Nanobody variants against a PPM-type phosphatase domain

An aspartate on a strand, clustered with other aspartates, gave an acidic center to the site examined on this PPM-type phosphatase domain-containing protein. The binder was a nanobody of 122 residues. All structures were predicted, and each effect came from comparing computed interfaces, with nothing measured.

Target sequence: MGIQIDSFIGNRLSNEDYADVFINQQQQLMAVLCDGMGGHNGGEVASRQAVEQLGDLWKTTEITNQDELTSWITTSINRVNAAIYQAGLEQSDLAGMGTTLVAMFCLEKTIIIANVGDSRAYIVNRQHQVEQITEDHSYAHELFLRGEITKQEELNHQQRHMLTRSLGVGRTIEVDLFQKDLTDIRYVFLCSDGLSNNLSESEIVSILNQDTYSKAEKSQALIDQSYKNGSNDNISIVLMDMDQMQEGGS

Starting nanobody sequence: QVQLVETGGGLVQPGGSLRLSCTASGFTFSSYNMYWVRQAPGKGLEWLSGIRASDGDTSYARSVKGRFTISRDNAKNTLYLQMNSLQPDDTAVYFCVKAIVYSEDRYHFDYWGQGTQVTVSS

Predicted complex (target, then binder):
């Protein structure tokens, strides 16, 4: 068992994060995490719908190459986006619901990461270096990428809470795709901003390097440290140990 | 169907003033936070100003604070942007935007108008 999913409600009244793992017809893995948004349970509905609908689509696929996969990802996430958008139009208590999405797709020697929003994917290589793969879809981060503000100014920006992309808000969505070679990767994890906004890279490395911790203990320690550091949000992670993905078989 | 229609753009000399209007329909205007954003030629989107539905509190980007004033008239379903001391850097397409507020710490723009062109040149 190379995958651990943990989710903690934190100091919120409901948990609107949702994550799951799915296997397709070729035994290829998809892991997905969504951070739901919207009142009247809209966030919980949006995140669950996104994960479950994308999962149902994945289960029926046989992917033979990377180009086929990237086309499938773009098409399938847009179908899910349209369904969430339409549900928000049809039910007044779901109006304006949306969700982030971050997903990992495993091929033989590579992974593809898909991202919409400000949830994140990270890799940890065998030299204990942490890399954020995804770029947050927020206004402040776009200003940083445009060179208009520094990284420090991004963290304190007046509009740092404005998302520029999320599922379910518009009729279509632009999905960011990233490819990584698996050769030197020990861990991949997906997380909501409740975890990433409240952990340093040194804390992530320290926890993941505890040789006496099981995968479940590492995952829980990351959540616990985020909470201890002052996270006020739902805190969720999908932690994948790449050395164990092929050893367990099932 | 939600519609947002901007008017009041045009050509103006540096130092001049314009007032933009945005007429809203298809939703309960008084219940939503409203925003002005702009996009200059060859540049990315710039948030300018917002006005909160619940209490009318206003906010401004540093680039326009003191020169621009956002206001709303809920009886007429209309959002306004008074722009004074206009500079060539203010040349852009200006958009009226309806937002969805998820929480104090998260929001997203929902609907956009088609925009109105403002050109500041001598």
């Amino acid at each position: 068992m190379g995958i651990q999913i943990d989710s903690f409600i934190g100091n919120r009244l409901s948990n609107e994060d949702y994550a799951d793992v799915f296997i397709n017809q070729q035994q290829q893995l998809m892991a997905v995490l969504c951070d739901g948004m919207g009142g009247h349970n809209g966030g919980e509905v949006a995140s669950r719908q996104a994960v479950e609908q994308l999962g149902d689509l994945w289960k029926t696929t046989e992917i033979t190459n990377q180009d086929e996969l990237t086309s499938w990802i773009t098409t399938s996430i847009n179908r899910v986006n349209a369904a969430i958008y339409q549900a928000g139009l049809e039910q007044s208590d779901l109006a304006g619901m949306g969700t982030t999405l971050v997903a990992m797709f495993c091929l033989e020697k590579t992974i593809i990461i898909a991202n919409v929003g400000d949830s994140r994917a990270y890799i940890v290589n065998r030299q204990h270096q942490v890399e954020q793969i995804t770029e947050d879809h927020s206004y402040a981060h776009e200003l940083f990428l445009r060179g208009e503000i520094t990284k420090q100014e991004e963290l304190n920006h007046q509009q740092r809470h404005m998302l520029t992309r999320s599922l379910g808000v518009g009729r279509t969505i632009e999905v960011d795709l990233f490819q990584k070679d698996l050769t030197d990767i020990r861990y991949v994890f997906l997380c909501s901003d409740g975890l990433s906004n409240n952990l340093s890279e040194s804390e992530i490395v320290s926890i993941l390097n505890q040789d006496t911790y099981s995968k479940a203990e590492k995952s829980q320690a990351l959540i616990d440290q985020s909470y201890k550091n002052g996270s006020n949000d739902n805190i969720s992670i999908v932690l994948m140990d790449m050395d164990q993905m092929q050893e367990g078989g099932s | 169907q939600v519609q947002l229609v901007e008017t009041g753009g045009g050509l103006v000399q540096p130092g001049g003033s314009l007032r933009l209007s945005c007429t809203a329909s298809g939703f309960t205007f008084s219940s939503y936070n409203m925003y002005w954003v702009r996009q200059a030629p060859g540049k990315g989107l710039e948030w300018l100003s917002g006005i909160r539905a619940s209490d009318g509190d206003t906010s401004y980007a540093r680039s326009v604070k003191g020169r621009f004033t956002i206001s709303r008239d809920n009886a007429k379903n209309t959002l306004y942007l008074q722009m004074n001391s206009l500079q060539p850097d203010d040349t852009a397409v200006y958009f009226c935007v309806k937002a969805i507020v998820y929480s104090e710490d998260r929001y997203h723009f929902d609907y956009w108008g088609q925009g109105t062109q403002v050109t500041v040149s001598s």

Residues were numbered sequentially along each chain, without an antibody scheme. In the starting model, binder Arg106, in the CDR3 loop, formed salt bridges with target Asp35, Asp118 and Asp193, while its neighbors lay along the target loop from His161 to Val169. Binder framework residues Leu45 and Trp47 made backbone hydrogen bonds to target Arg146 and Tyr139, respectively. Each round altered CDR3 of the running best, initially the starting design.

Round 1 introduced Ile100→Glu, replacing a side chain that rested against target Gly96. The prediction was that this may render the binder less potent at binding than the running best. The variant could not be placed reliably, but a charged group was plausibly a poor substitute for a nonpolar contact. Ile100 was retained.

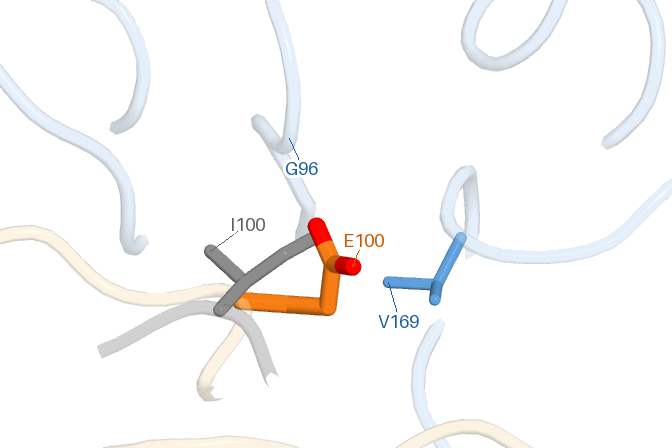
Ile100→Glu near target Gly96 and Val169, with the old side chain in gray, the new one in orange and target residues in blue. The close-ups each come from a single predicted structure, whose polar contacts are dashed; some don't hold up in repeat predictions, and the text doesn't count them.

Round 2 combined Glu104→Asn and Tyr111→Arg, at positions with no consistent target contact. Predicted affinity turned out much higher, and the variant became the running best. Asn104 hydrogen-bonded to target Asp233, while Arg111 grazed target Tyr85, Leu89 and Val169. Binder His108 gained packing and a hydrogen bond with target Ser166, and binder Asp105 lost its backbone hydrogen bond to target His161. Both mutations made the loop less negative, which may have suited the acidic site, but neither was tested alone.

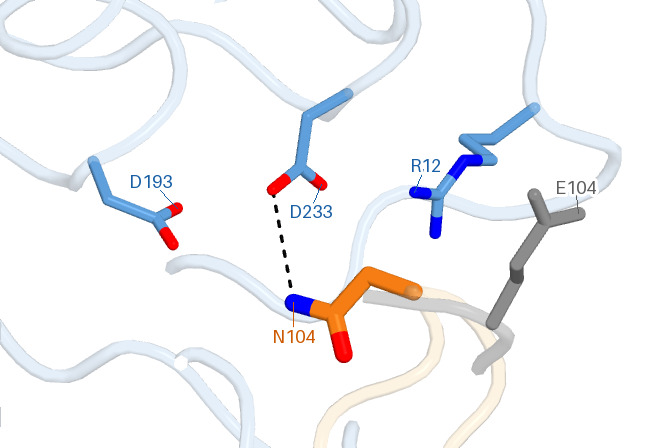
Glu104→Asn near target Arg12, Asp193 and Asp233, with the old binder superimposed on the new pose.

Round 3 tested Arg106→Tyr. The arginine had paired with the target's aspartate cluster and lain against target Met37 and Leu163. As for binding, the variant was modelled as holding the target far more loosely than the running best. No dependable pose emerged, although loss of the positive charge facing the aspartates was a likely cause.

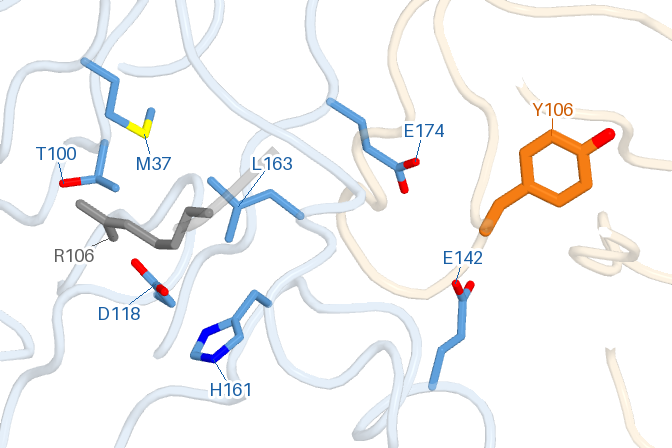
Arg106→Tyr, superimposed on the earlier pose, with target Met37, Thr100, Asp118, Glu142, His161, Leu163 and Glu174.

Round 4 changed the same salt-bridging residue by Arg106→Lys. Following this mutation, the target was expected to be bound much less well than by the running best. The new contacts were uncertain. Since lysine is also positive, charge alone appeared insufficient: arginine reaches farther, and its flat guanidinium group can engage several carboxylates at once. Arg106 stayed.

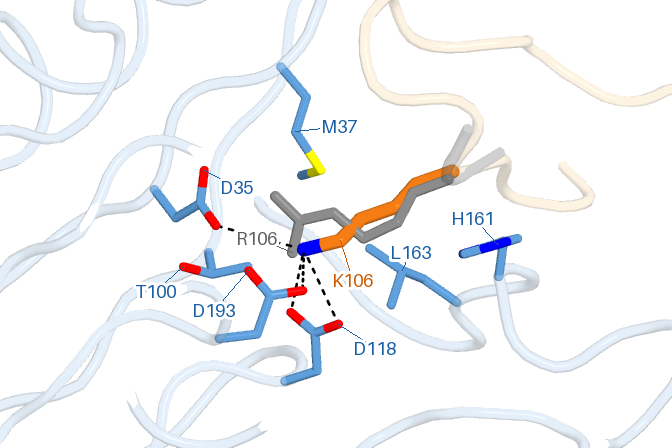
Arg106→Lys with target Asp35, Met37, Thr100, Asp118, His161, Leu163 and Asp193.

Round 5 made Val101→Thr, at a residue with no stable hold on the target. In silico, the mutation raised affinity over the running best, and it was carried forward. Threonine, similar in shape but more polar, made no persistent contact either, so the contacts did not explain the gain.

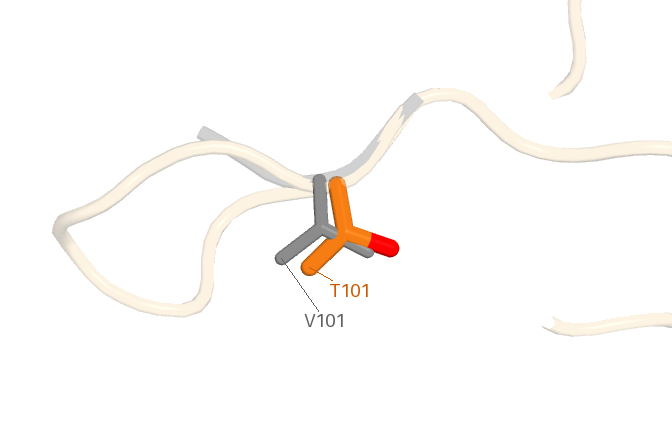
Val101→Thr, with no target residue near enough to be drawn.

Round 6 paired Ser103→Thr with Arg106→Leu. The serine had only brushed target Arg12, whereas the arginine had bridged to the target aspartates. Assessed computationally, the variant bound far less strongly than the running best and was set aside. Its placement was unresolved. Loss of the salt bridges would fit the other replacements of Arg106, but a contribution from Thr103 could not be excluded.

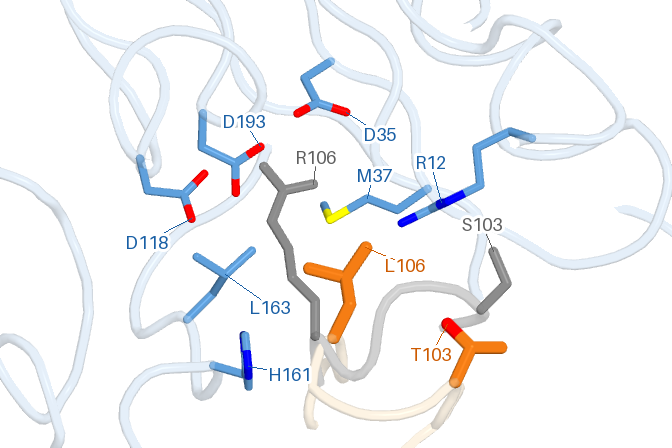
Ser103→Thr and Arg106→Leu, superimposed on the earlier pose, with target Arg12, Asp35, Met37, Asp118, His161, Leu163 and Asp193.

Round 7 examined Asn104→Val. In the model of the running best, the asparagine now made only glancing contact with target Arg12, His161 and Asp233. The mutation was predicted to render the binder far less potent at binding, so Asn104 remained. No trustworthy pose was obtained, and such light contacts hardly explained so large an effect. A branched, nonpolar residue may have suited neither the loop's shape nor its polar surroundings.

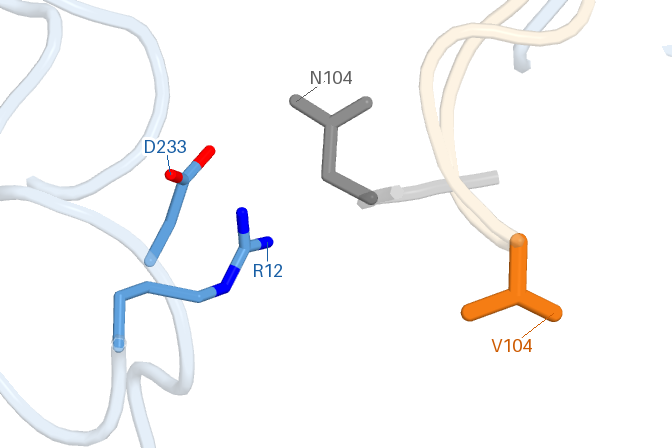
Asn104→Val, superimposed on the earlier pose, with target Arg12 and Asp233.

Round 8 combined Tyr107→Asn and His108→Trp. Tyr107 had hydrogen-bonded to target Gln159, paired its backbone with those of target His161 and Leu163, and leaned on His161 and Met162. His108 had covered target Leu163, Thr164, Arg165, Ser166 and Val169, with a hydrogen bond to Ser166. Computed affinity turned out much lower than that of the running best, and both mutations were dropped. The model gave no clear arrangement; a lost ring at 107, excess bulk at 108, or both could have been responsible.

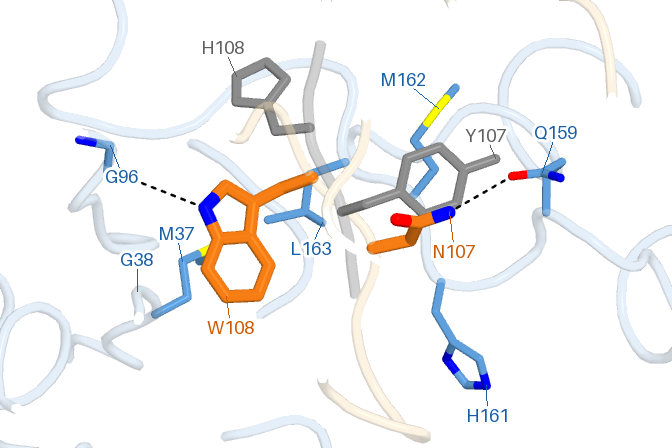
Tyr107→Asn and His108→Trp with target Met37, Gly38, Gly96, Gln159, His161, Met162 and Leu163.

Round 9 tested Tyr107→Trp, at the residue lying along target Gln159 and His161 to Leu163. For this variant, the prediction was far looser binding than for the running best. Tryptophan kept the hydrogen bonds and pressed against target Gln159 and Met162, and binder Trp47 gained contact with target Gln158. Packing against target His161 was lost, however, suggesting that the larger ring fitted this stretch less well. Tyr107 was kept.

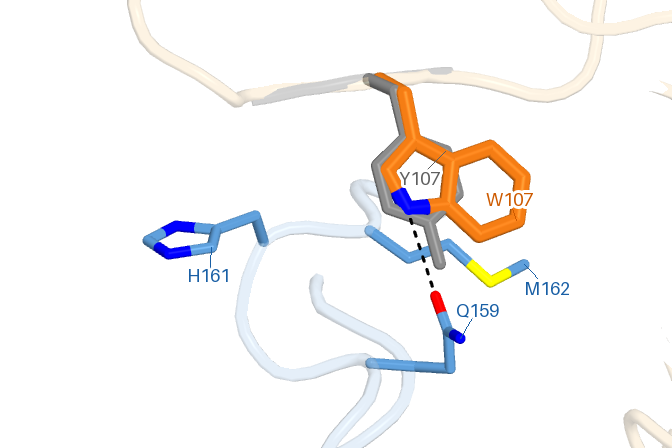
Tyr107→Trp with target Gln159, His161 and Met162.

Round 10 introduced His108→Ile, where histidine had touched target Leu163 to Ser166 and Val169 and hydrogen-bonded to Ser166. Following the mutation, the target was expected to be bound better, and the variant became the running best. Isoleucine gave up the hydrogen bond and the Thr164 contact but still nestled against target Leu163, Arg165, Ser166 and Val169. An aliphatic side chain probably matched the leucine and valine of this patch well enough to outweigh the lost polar bond.

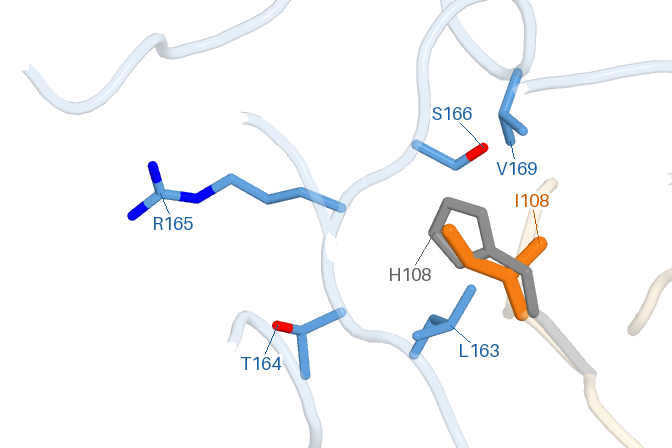
His108→Ile with target Leu163, Thr164, Arg165, Ser166 and Val169.

Round 11 joined Tyr107→Ile with Ile108→Leu. Tyr107 had retained its backbone pairing and its packing against target His161 and Met162, while Ile108 had occupied the patch around target Leu163 and Val169. When binding was modelled, the variant bound far less strongly than the running best and was not pursued. Its contacts could not be assigned. Both positions remained hydrophobic, so shape seemed to matter, though the separate effects were unknown.

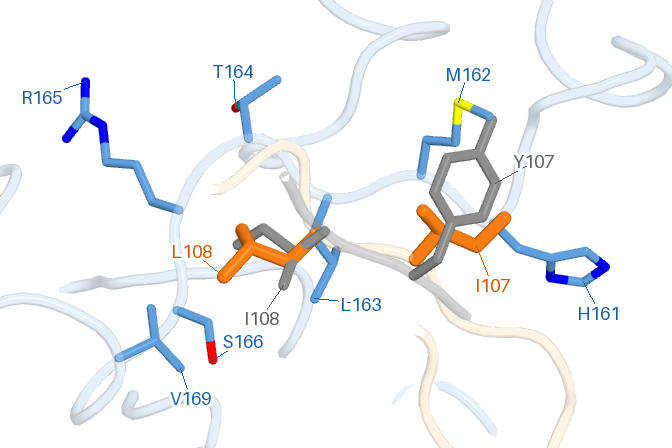
Tyr107→Ile and Ile108→Leu with target His161 to Ser166 and Val169.

Round 12 made Tyr107→Leu alone, replacing the ring that lay on target His161 and Met162. The calculation indicated that this may render the binder much less potent at binding than the running best, so tyrosine stayed. Leucine preserved the backbone hydrogen bonds and the Met162 contact, and target Gln158 gained packing from binder Trp47 and a backbone hydrogen bond from binder Tyr60. As with tryptophan, packing against His161 disappeared, pointing to that contact as part of tyrosine's advantage.

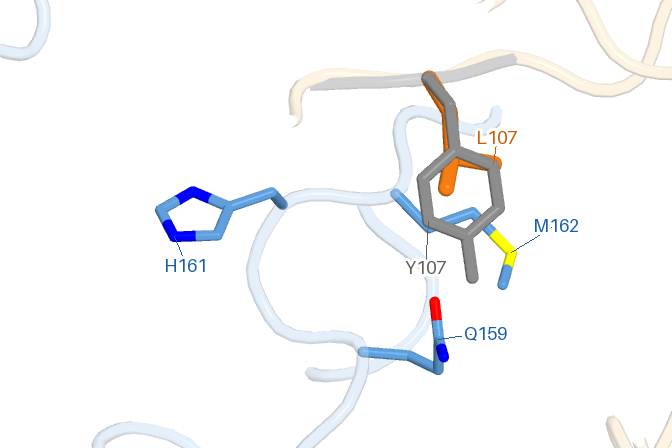
Tyr107→Leu with target Gln159, His161 and Met162.

Round 13 tested Asp110→Ala, at a residue that just skimmed target Val169. In silico, the mutation lowered affinity relative to the running best, and it was not adopted. Alanine touched Val169 just as lightly, leaving the decline unexplained by contacts.

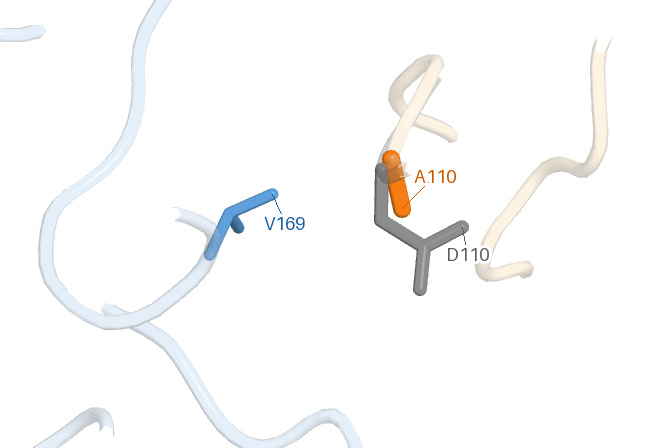
Asp110→Ala with target Val169.

Round 14 applied Asp110→Ile to the same residue at the edge of target Val169. Predicted affinity turned out lower than that of the running best, and Asp110 was retained. Isoleucine did settle against Val169, yet brought no net benefit. Because both a small and a larger nonpolar residue fared worse, the aspartate may have helped maintain the conformation of CDR3.

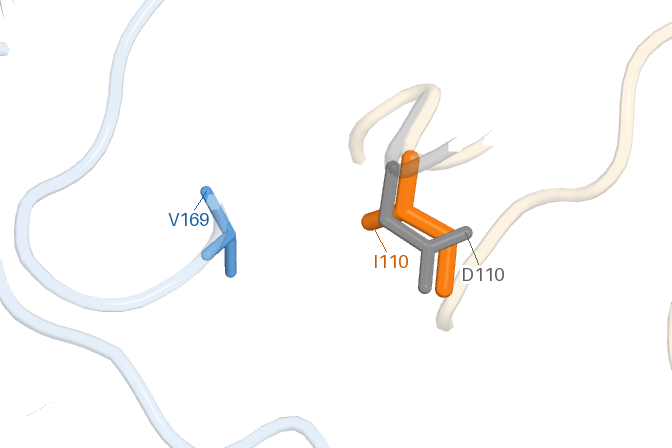
Asp110→Ile with target Val169.

The best design overall came from round 10 and carried Val101→Thr, Glu104→Asn, His108→Ile and Tyr111→Arg. It was predicted to bind far better than the starting design, with a confidently modelled interface in which binder Arg111 hydrogen-bonded to target Tyr85.

Final nanobody sequence: QVQLVETGGGLVQPGGSLRLSCTASGFTFSSYNMYWVRQAPGKGLEWLSGIRASDGDTSYARSVKGRFTISRDNAKNTLYLQMNSLQPDDTAVYFCVKAITYSNDRYIFDRWGQGTQVTVSS

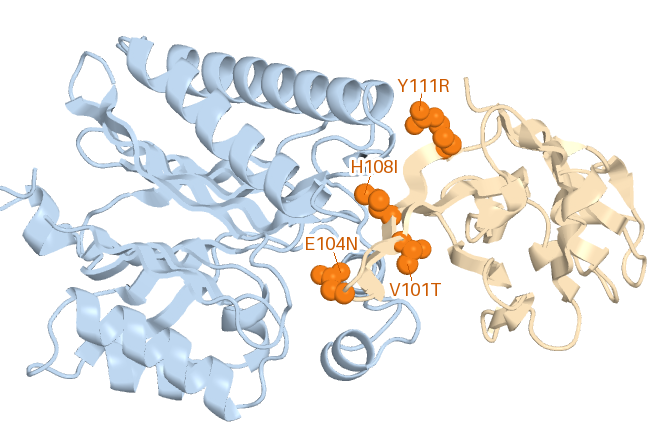
The whole final complex, with the target in pale blue, the binder in pale orange and side chains that differ from the start as orange spheres.

Taken together, the predictions favored a binder with arginine at 106 facing target Asp35, Asp118 and Asp193, tyrosine at 107 against target His161 and Met162, and isoleucine at 108 on the patch around target Leu163 and Val169. They also preferred isoleucine at 100, threonine at 101, aspartate at 110, and asparagine at 104 together with arginine at 111. Binder Leu45, Trp47, Tyr102 and Phe109 supplied further contacts but were never varied. The predictions disfavored glutamate at 100, valine at 104, nonpolar residues at 110 and every tested variant that replaced Arg106 or Tyr107, even with relatives as close as lysine and tryptophan.